# Fitting a minibinder to SlyA

A phenylalanine stands out in this site on SlyA, a transcriptional regulator from Lachnospiraceae: it lies against hydrophobic side chains from successive turns of the binder's first helix.

Target sequence: METNIAPGLRFSILDREFKRKLEERANRMGLTAVQLRVLGELSRAESMGACEINQKDLEKALAVTHPTMTEIIKRLEKKKAVICTQSKVDARYKKINCADEYKNIHIELKKMDWEIFNKICAGIPEEDIQTFLKASEKMLENIEK

Starting binder, two helices joined by a loop: SESMKQFLKDLASFASFLYNLFKQFLGEDGKSPSGRTEEELAELVQKAKDKLDEEADKYEDDQ

That phenylalanine is SlyA's F117. All structures and binding effects here are model predictions, so experiments could tell a different story. Each mutant is made from the working design, the best so far, and compared with it. Changes are always in the binder and carry forward only where stated.

## Around F117 and the target's C-terminal helix

The first mutant combines L21V in helix 1, where leucine touches target F117, with L41A in helix 2, where leucine rests on target E137. It is predicted to impair binding. No reliable pose emerges; the shorter side chains may leave gaps.

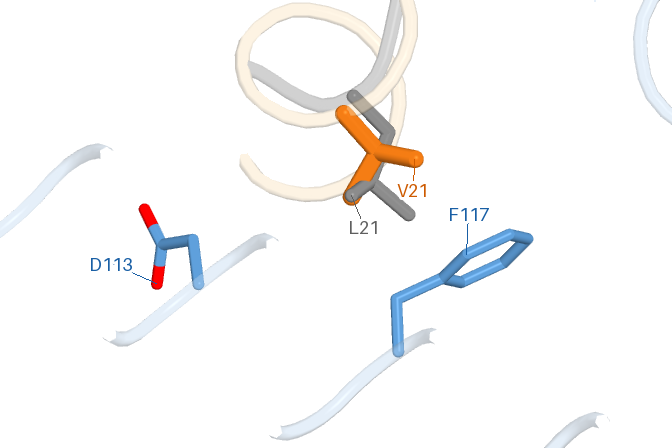
L21V near target D113 and F117, with the old side chain gray, the new one orange and target residues blue. The close-ups each come from a single predicted structure, whose polar contacts are dashed; the discussion ignores those that don't recur across predictions.

L21M changes the same F117 contact, alongside K47R, whose lysine lies against target E144. This mutant is more likely to bind, by the model, and becomes the working design. M21 keeps F117 and reaches target F132 and L133, while R47 adds a salt bridge to E144. Methionine's flexible reach, the charge pairing or both could be responsible.

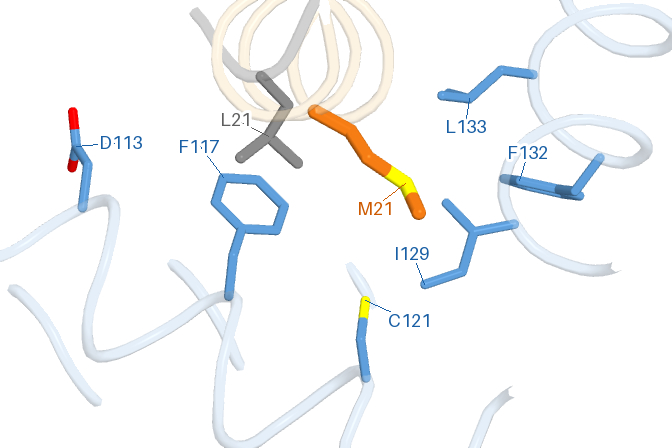
L21M among target F117, F132 and L133.

F25S replaces a ring contacting target C121, I129 and L133, and L52Y replaces a leucine on target I143. The pair is predicted to impair binding severely. The binder cannot be placed confidently, plausibly because serine leaves a hydrophobic patch uncovered, though tyrosine may also fit badly.

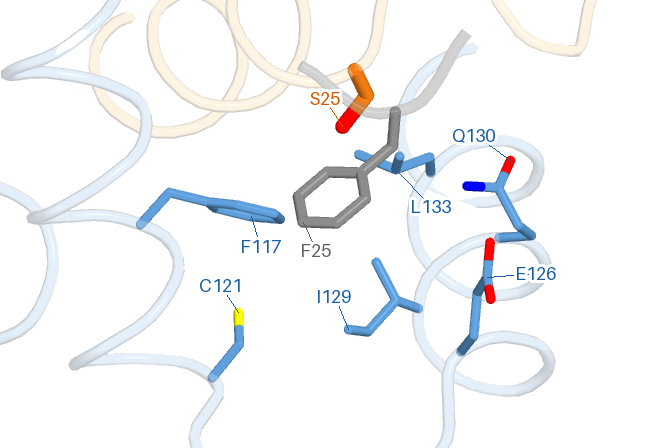
F25S beside target C121, I129 and L133.

Next come F14L, at a contact with target F11, and K51R, at one with target E144. By the model, binding becomes less likely. Both positions keep their partners, but binder L11 loses F11, suggesting a shift in local packing.

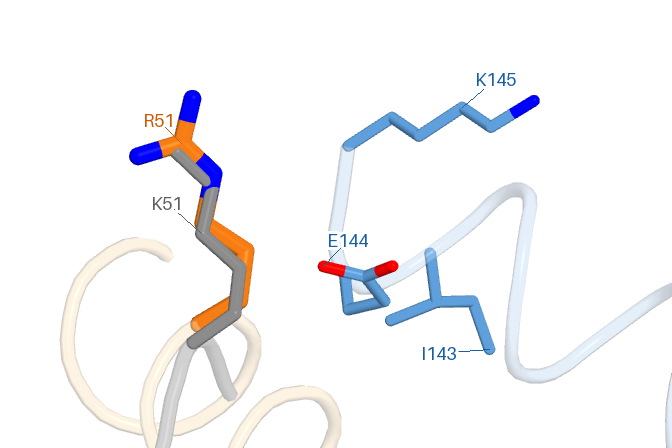
K51R near target I143, E144 and K145.

N20P replaces an asparagine on target F117, while M21L and R47K undo the earlier changes facing target F117, F132, L133 and E144. Together they are predicted to impair binding. P20 touches target D113, L21 reaches only F117, and the E144 salt bridge disappears. Proline may also strain the helix.

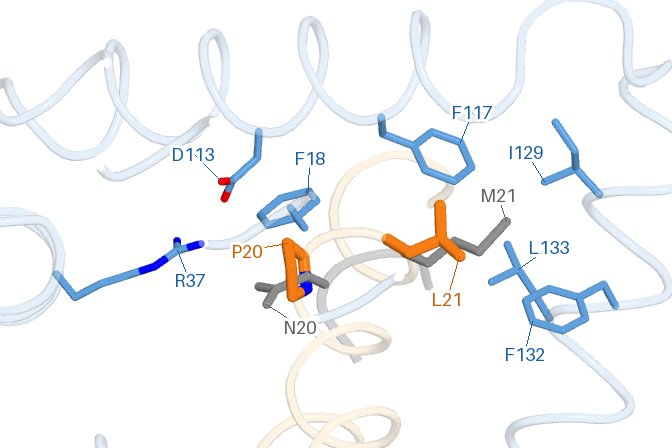
M21L and N20P near target D113, F117, F132 and L133.

## Along the target's N-terminal helix

D10A and S13Y alter an aspartate resting on target S12 and a serine hydrogen-bonded to target D15. The model makes this mutant far less likely to bind. There is no dependable pose, but tyrosine may be too bulky for serine's close polar contact.

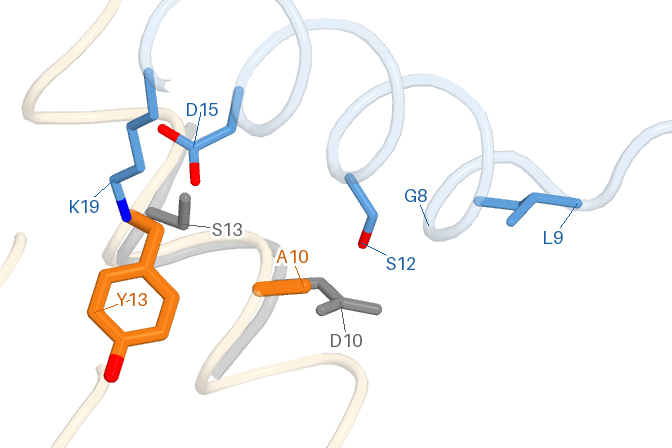
D10A and S13Y facing target S12, D15 and K19.

D10P revisits the S12 contact, with L52I at the contact with target I143. These changes are predicted to impair binding. I52 keeps its partner, but P10 only grazes S12, binder F17 loses target D15, and binder S34 loses a hydrogen bond to target E137. Proline could be distorting helix 1.

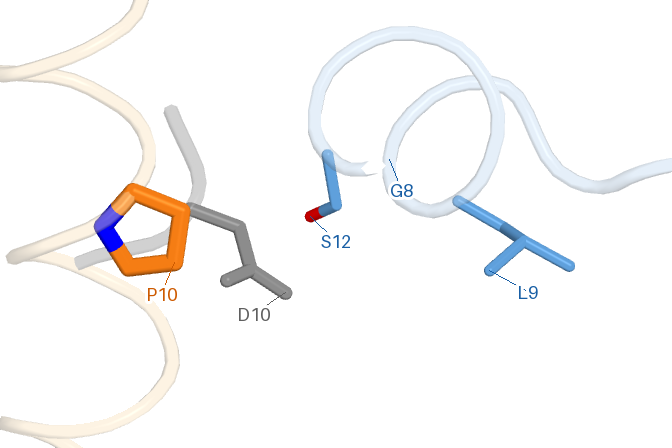
D10P near target G8, L9 and S12.

## The flank around target E41 and L62

Y19L in helix 1 and E38R in helix 2 replace residues with no consistent target contact. The pair is predicted to improve binding greatly, and both join the working design. L19 meets target L62, while R38 forms a salt bridge with target E41 and lies against target R44 despite their like charges. Binder N20 gains target R37, and binder K23 and A42 engage target A61. Recruiting this flank probably explains the gain, though neither change is isolated.

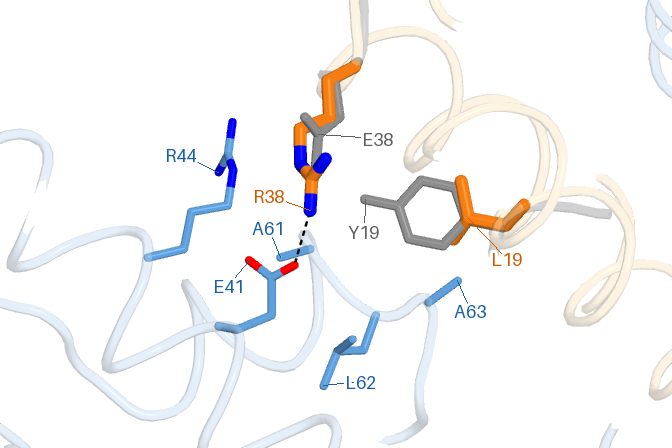
E38R and Y19L near target E41, R44 and L62, with the old binder overlaid on the new pose.

M21L, at the contact with target F117, F132 and L133, now accompanies V45W, whose valine touches target A63. Binding is much less likely, by the model, and the pose is uncertain. Tryptophan may crowd the target loop while leucine gives up methionine's reach.

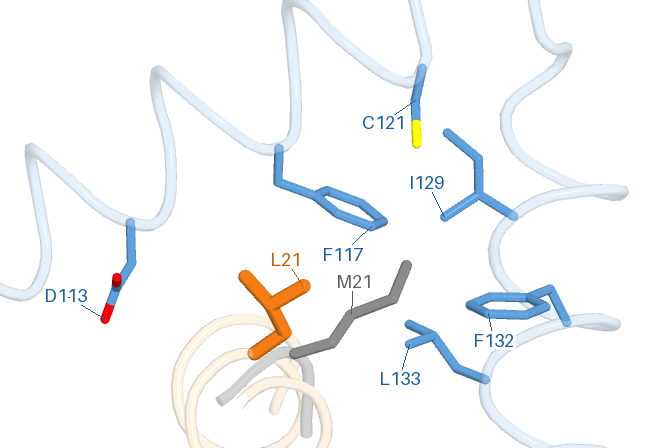
M21L among target F117, F132 and L133.

## The edges of the interface

E2Y and E60P near the binder's ends, with D53Y in helix 2, replace acidic residues lacking steady partners. This set is predicted to improve binding and is carried forward. Y2 settles on target L9 and Y53 on target T65, while P60 finds no lasting contact. The rings probably extend the buried surface, though removing negative charge could also matter.

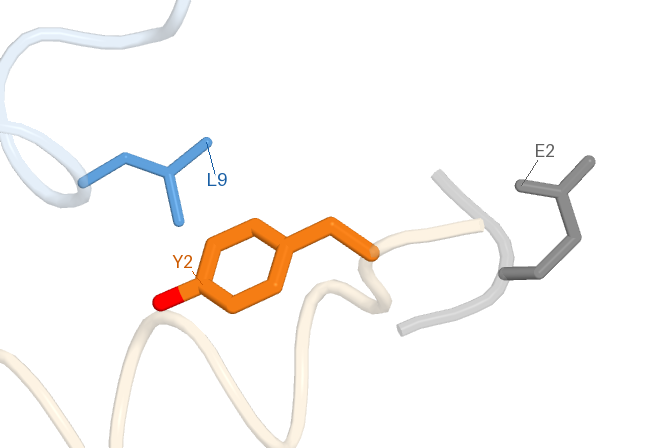
E2Y beside target L9, with the old binder overlaid on the new pose.

F7S removes a ring lying on target G8, and P33I changes a loop proline touching target Q130, L133 and K134. Predicted binding is about unchanged, so the working design stays. S7 has no steady partner and I33 retains only K134. New contacts, from binder F25 to target Q130 and binder K51 to target I143, may compensate.

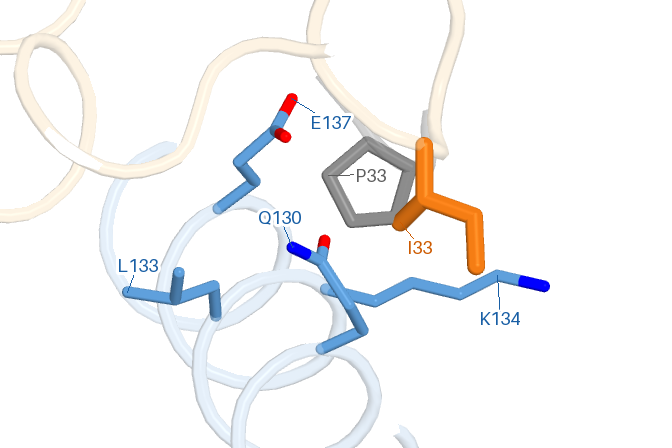
P33I near target Q130, L133 and K134.

## The hydrophobic center and its borders

L18T and F25L change a leucine on target F132, S136 and L140 and a phenylalanine on target F117, I129 and L133. They are predicted to impair binding sharply. T18 keeps only S136, and L25 loses I129. Reduced hydrophobic burial is the likely cause.

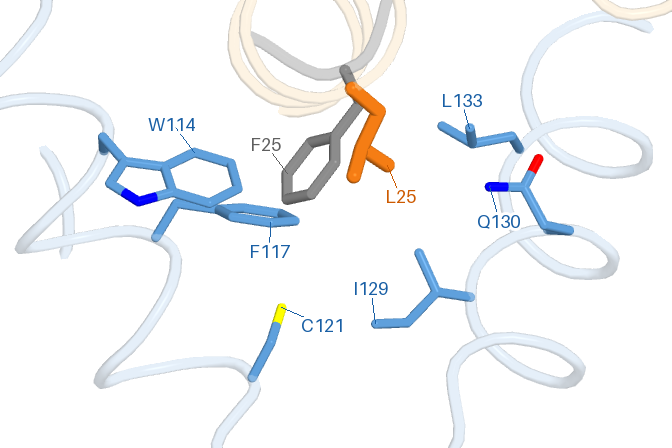
F25L among target F117, I129 and L133.

S32H, A42F and L44H replace, respectively, a hydrogen-bond partner of target E137, an alanine on target A61, and a leucine on target L140 and E141. The result is far less likely to bind, by the model. No convincing pose is found; the rings may overcrowd these spots.

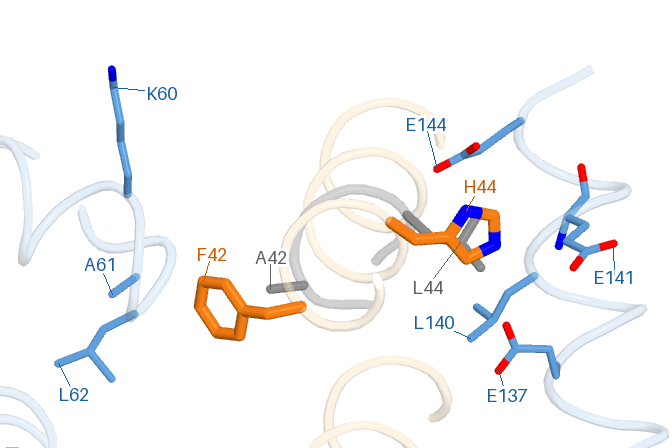
L44H and A42F near target A61, L140 and E141.

With L19F and L41V, the leucines on target L62 and E137 change together. This is predicted to impair binding heavily. F19 spreads across target A61, L62 and A63, but V41 has no stable contact, and hydrogen bonds from binder S13 to target K19 and binder N20 to target R37 vanish. The larger ring may displace the helix, so extra local contacts need not help.

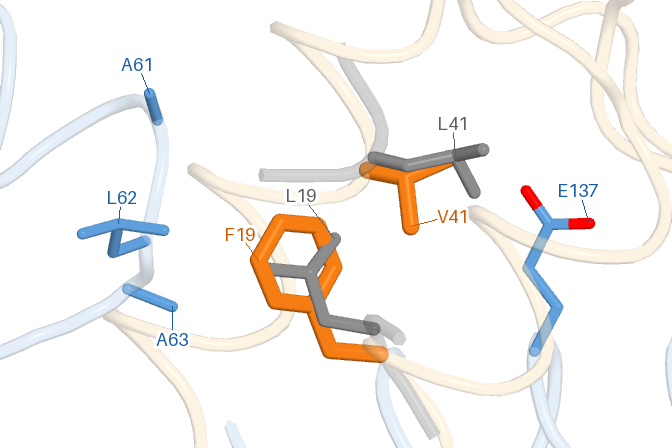
L19F and L41V near target A61, L62, A63 and E137.

Y2F, M21Y and R36Y alter the tyrosine on target L9, the methionine among target F117, F132 and L133, and the arginine salt-bridged to target E137 and E141. The model rates binding much less likely. F2 loses L9, Y21 touches only F117, and Y36 trades the salt bridges for packing and a hydrogen bond to E141. Poorer fit and lost charge pairing could both contribute.

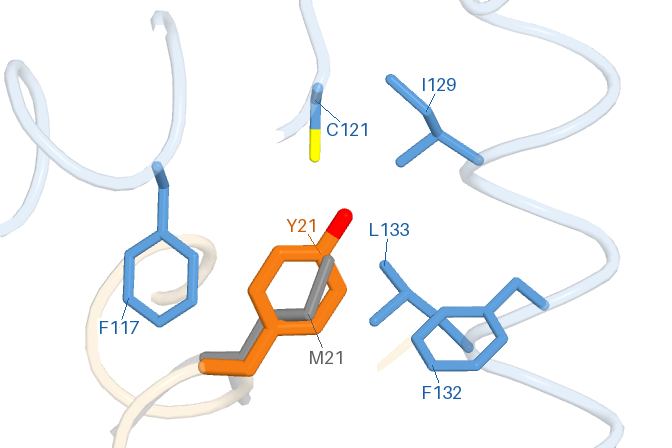
M21Y beside target F117, F132 and L133.

K23W and K49M replace lysines hydrogen-bonded to the target backbone at A61 and A63, respectively; K23 also pairs with target E41. The changes are predicted to impair binding greatly. W23 merely brushes target K110, and M49 holds no steady contact. Presumably neither can stand in for lysine's charged tip.

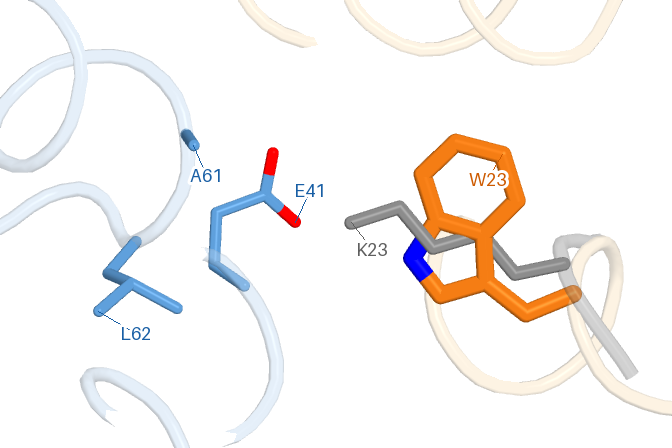
K23W near target E41, A61 and L62.

L19H changes the leucine on target L62, while S32D and L41F change the serine and leucine contacting target E137. By the model, this mutant is far less likely to bind. H19 loses L62 and D32 puts a negative charge beside E137, which probably outweighs F41's added contact with target L140.

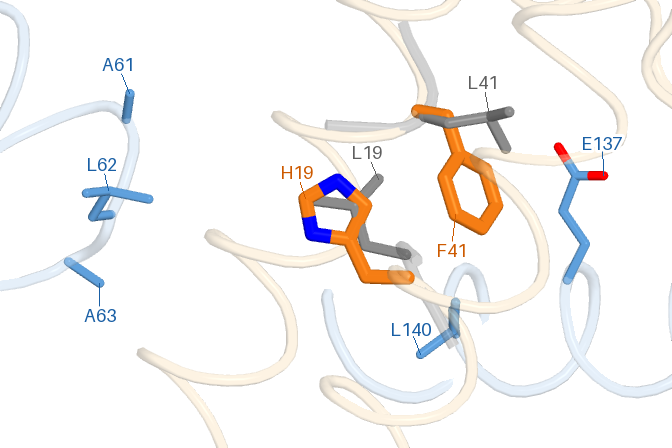
L41F and L19H near target L62, E137 and L140.

## The whole interface

The best design overall carries E2Y, Y19L, L21M, E38R, K47R, D53Y and E60P, and is far more likely to bind than the start, by the model.

Its sequence: SYSMKQFLKDLASFASFLLNMFKQFLGEDGKSPSGRTREELAELVQRAKDKLYEEADKYPDDQ

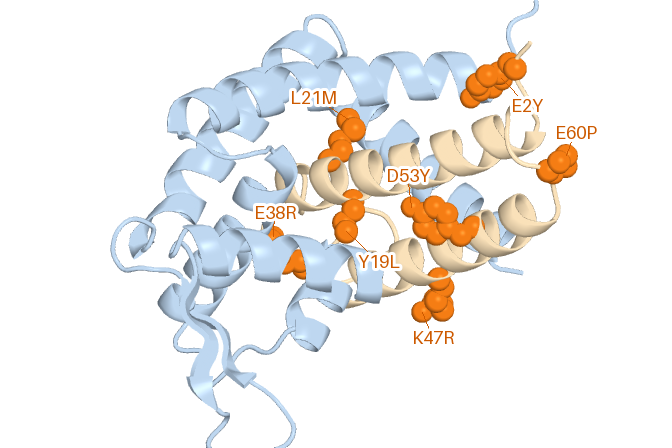
The final complex, with the target pale blue, the binder pale orange and side chains that differ from the start as orange spheres.

The predictions favor a hydrophobic center of binder L18, M21, F22 and F25 against target F117, I129, F132, L133 and L140, with flexible methionine at 21. On the flank, they favor binder L19 against target L62, positive side chains at 23 and 38 for target E41, and lysine at 49 for the target loop's backbone. The target's acidic E137, E141 and E144 suit a small neutral hydrogen-bond partner at binder position 32 and arginines at 36 and 47. Leucine suits position 41, and tyrosines at 2 and 53 extend the edges.

Because the changes came in groups, these individual preferences are inferences. The predictions argue against shrinking the central side chains, putting proline inside helix 1, adding bulky rings at binder positions 13, 19, 23, 42 or 45, and placing an acid beside target E137.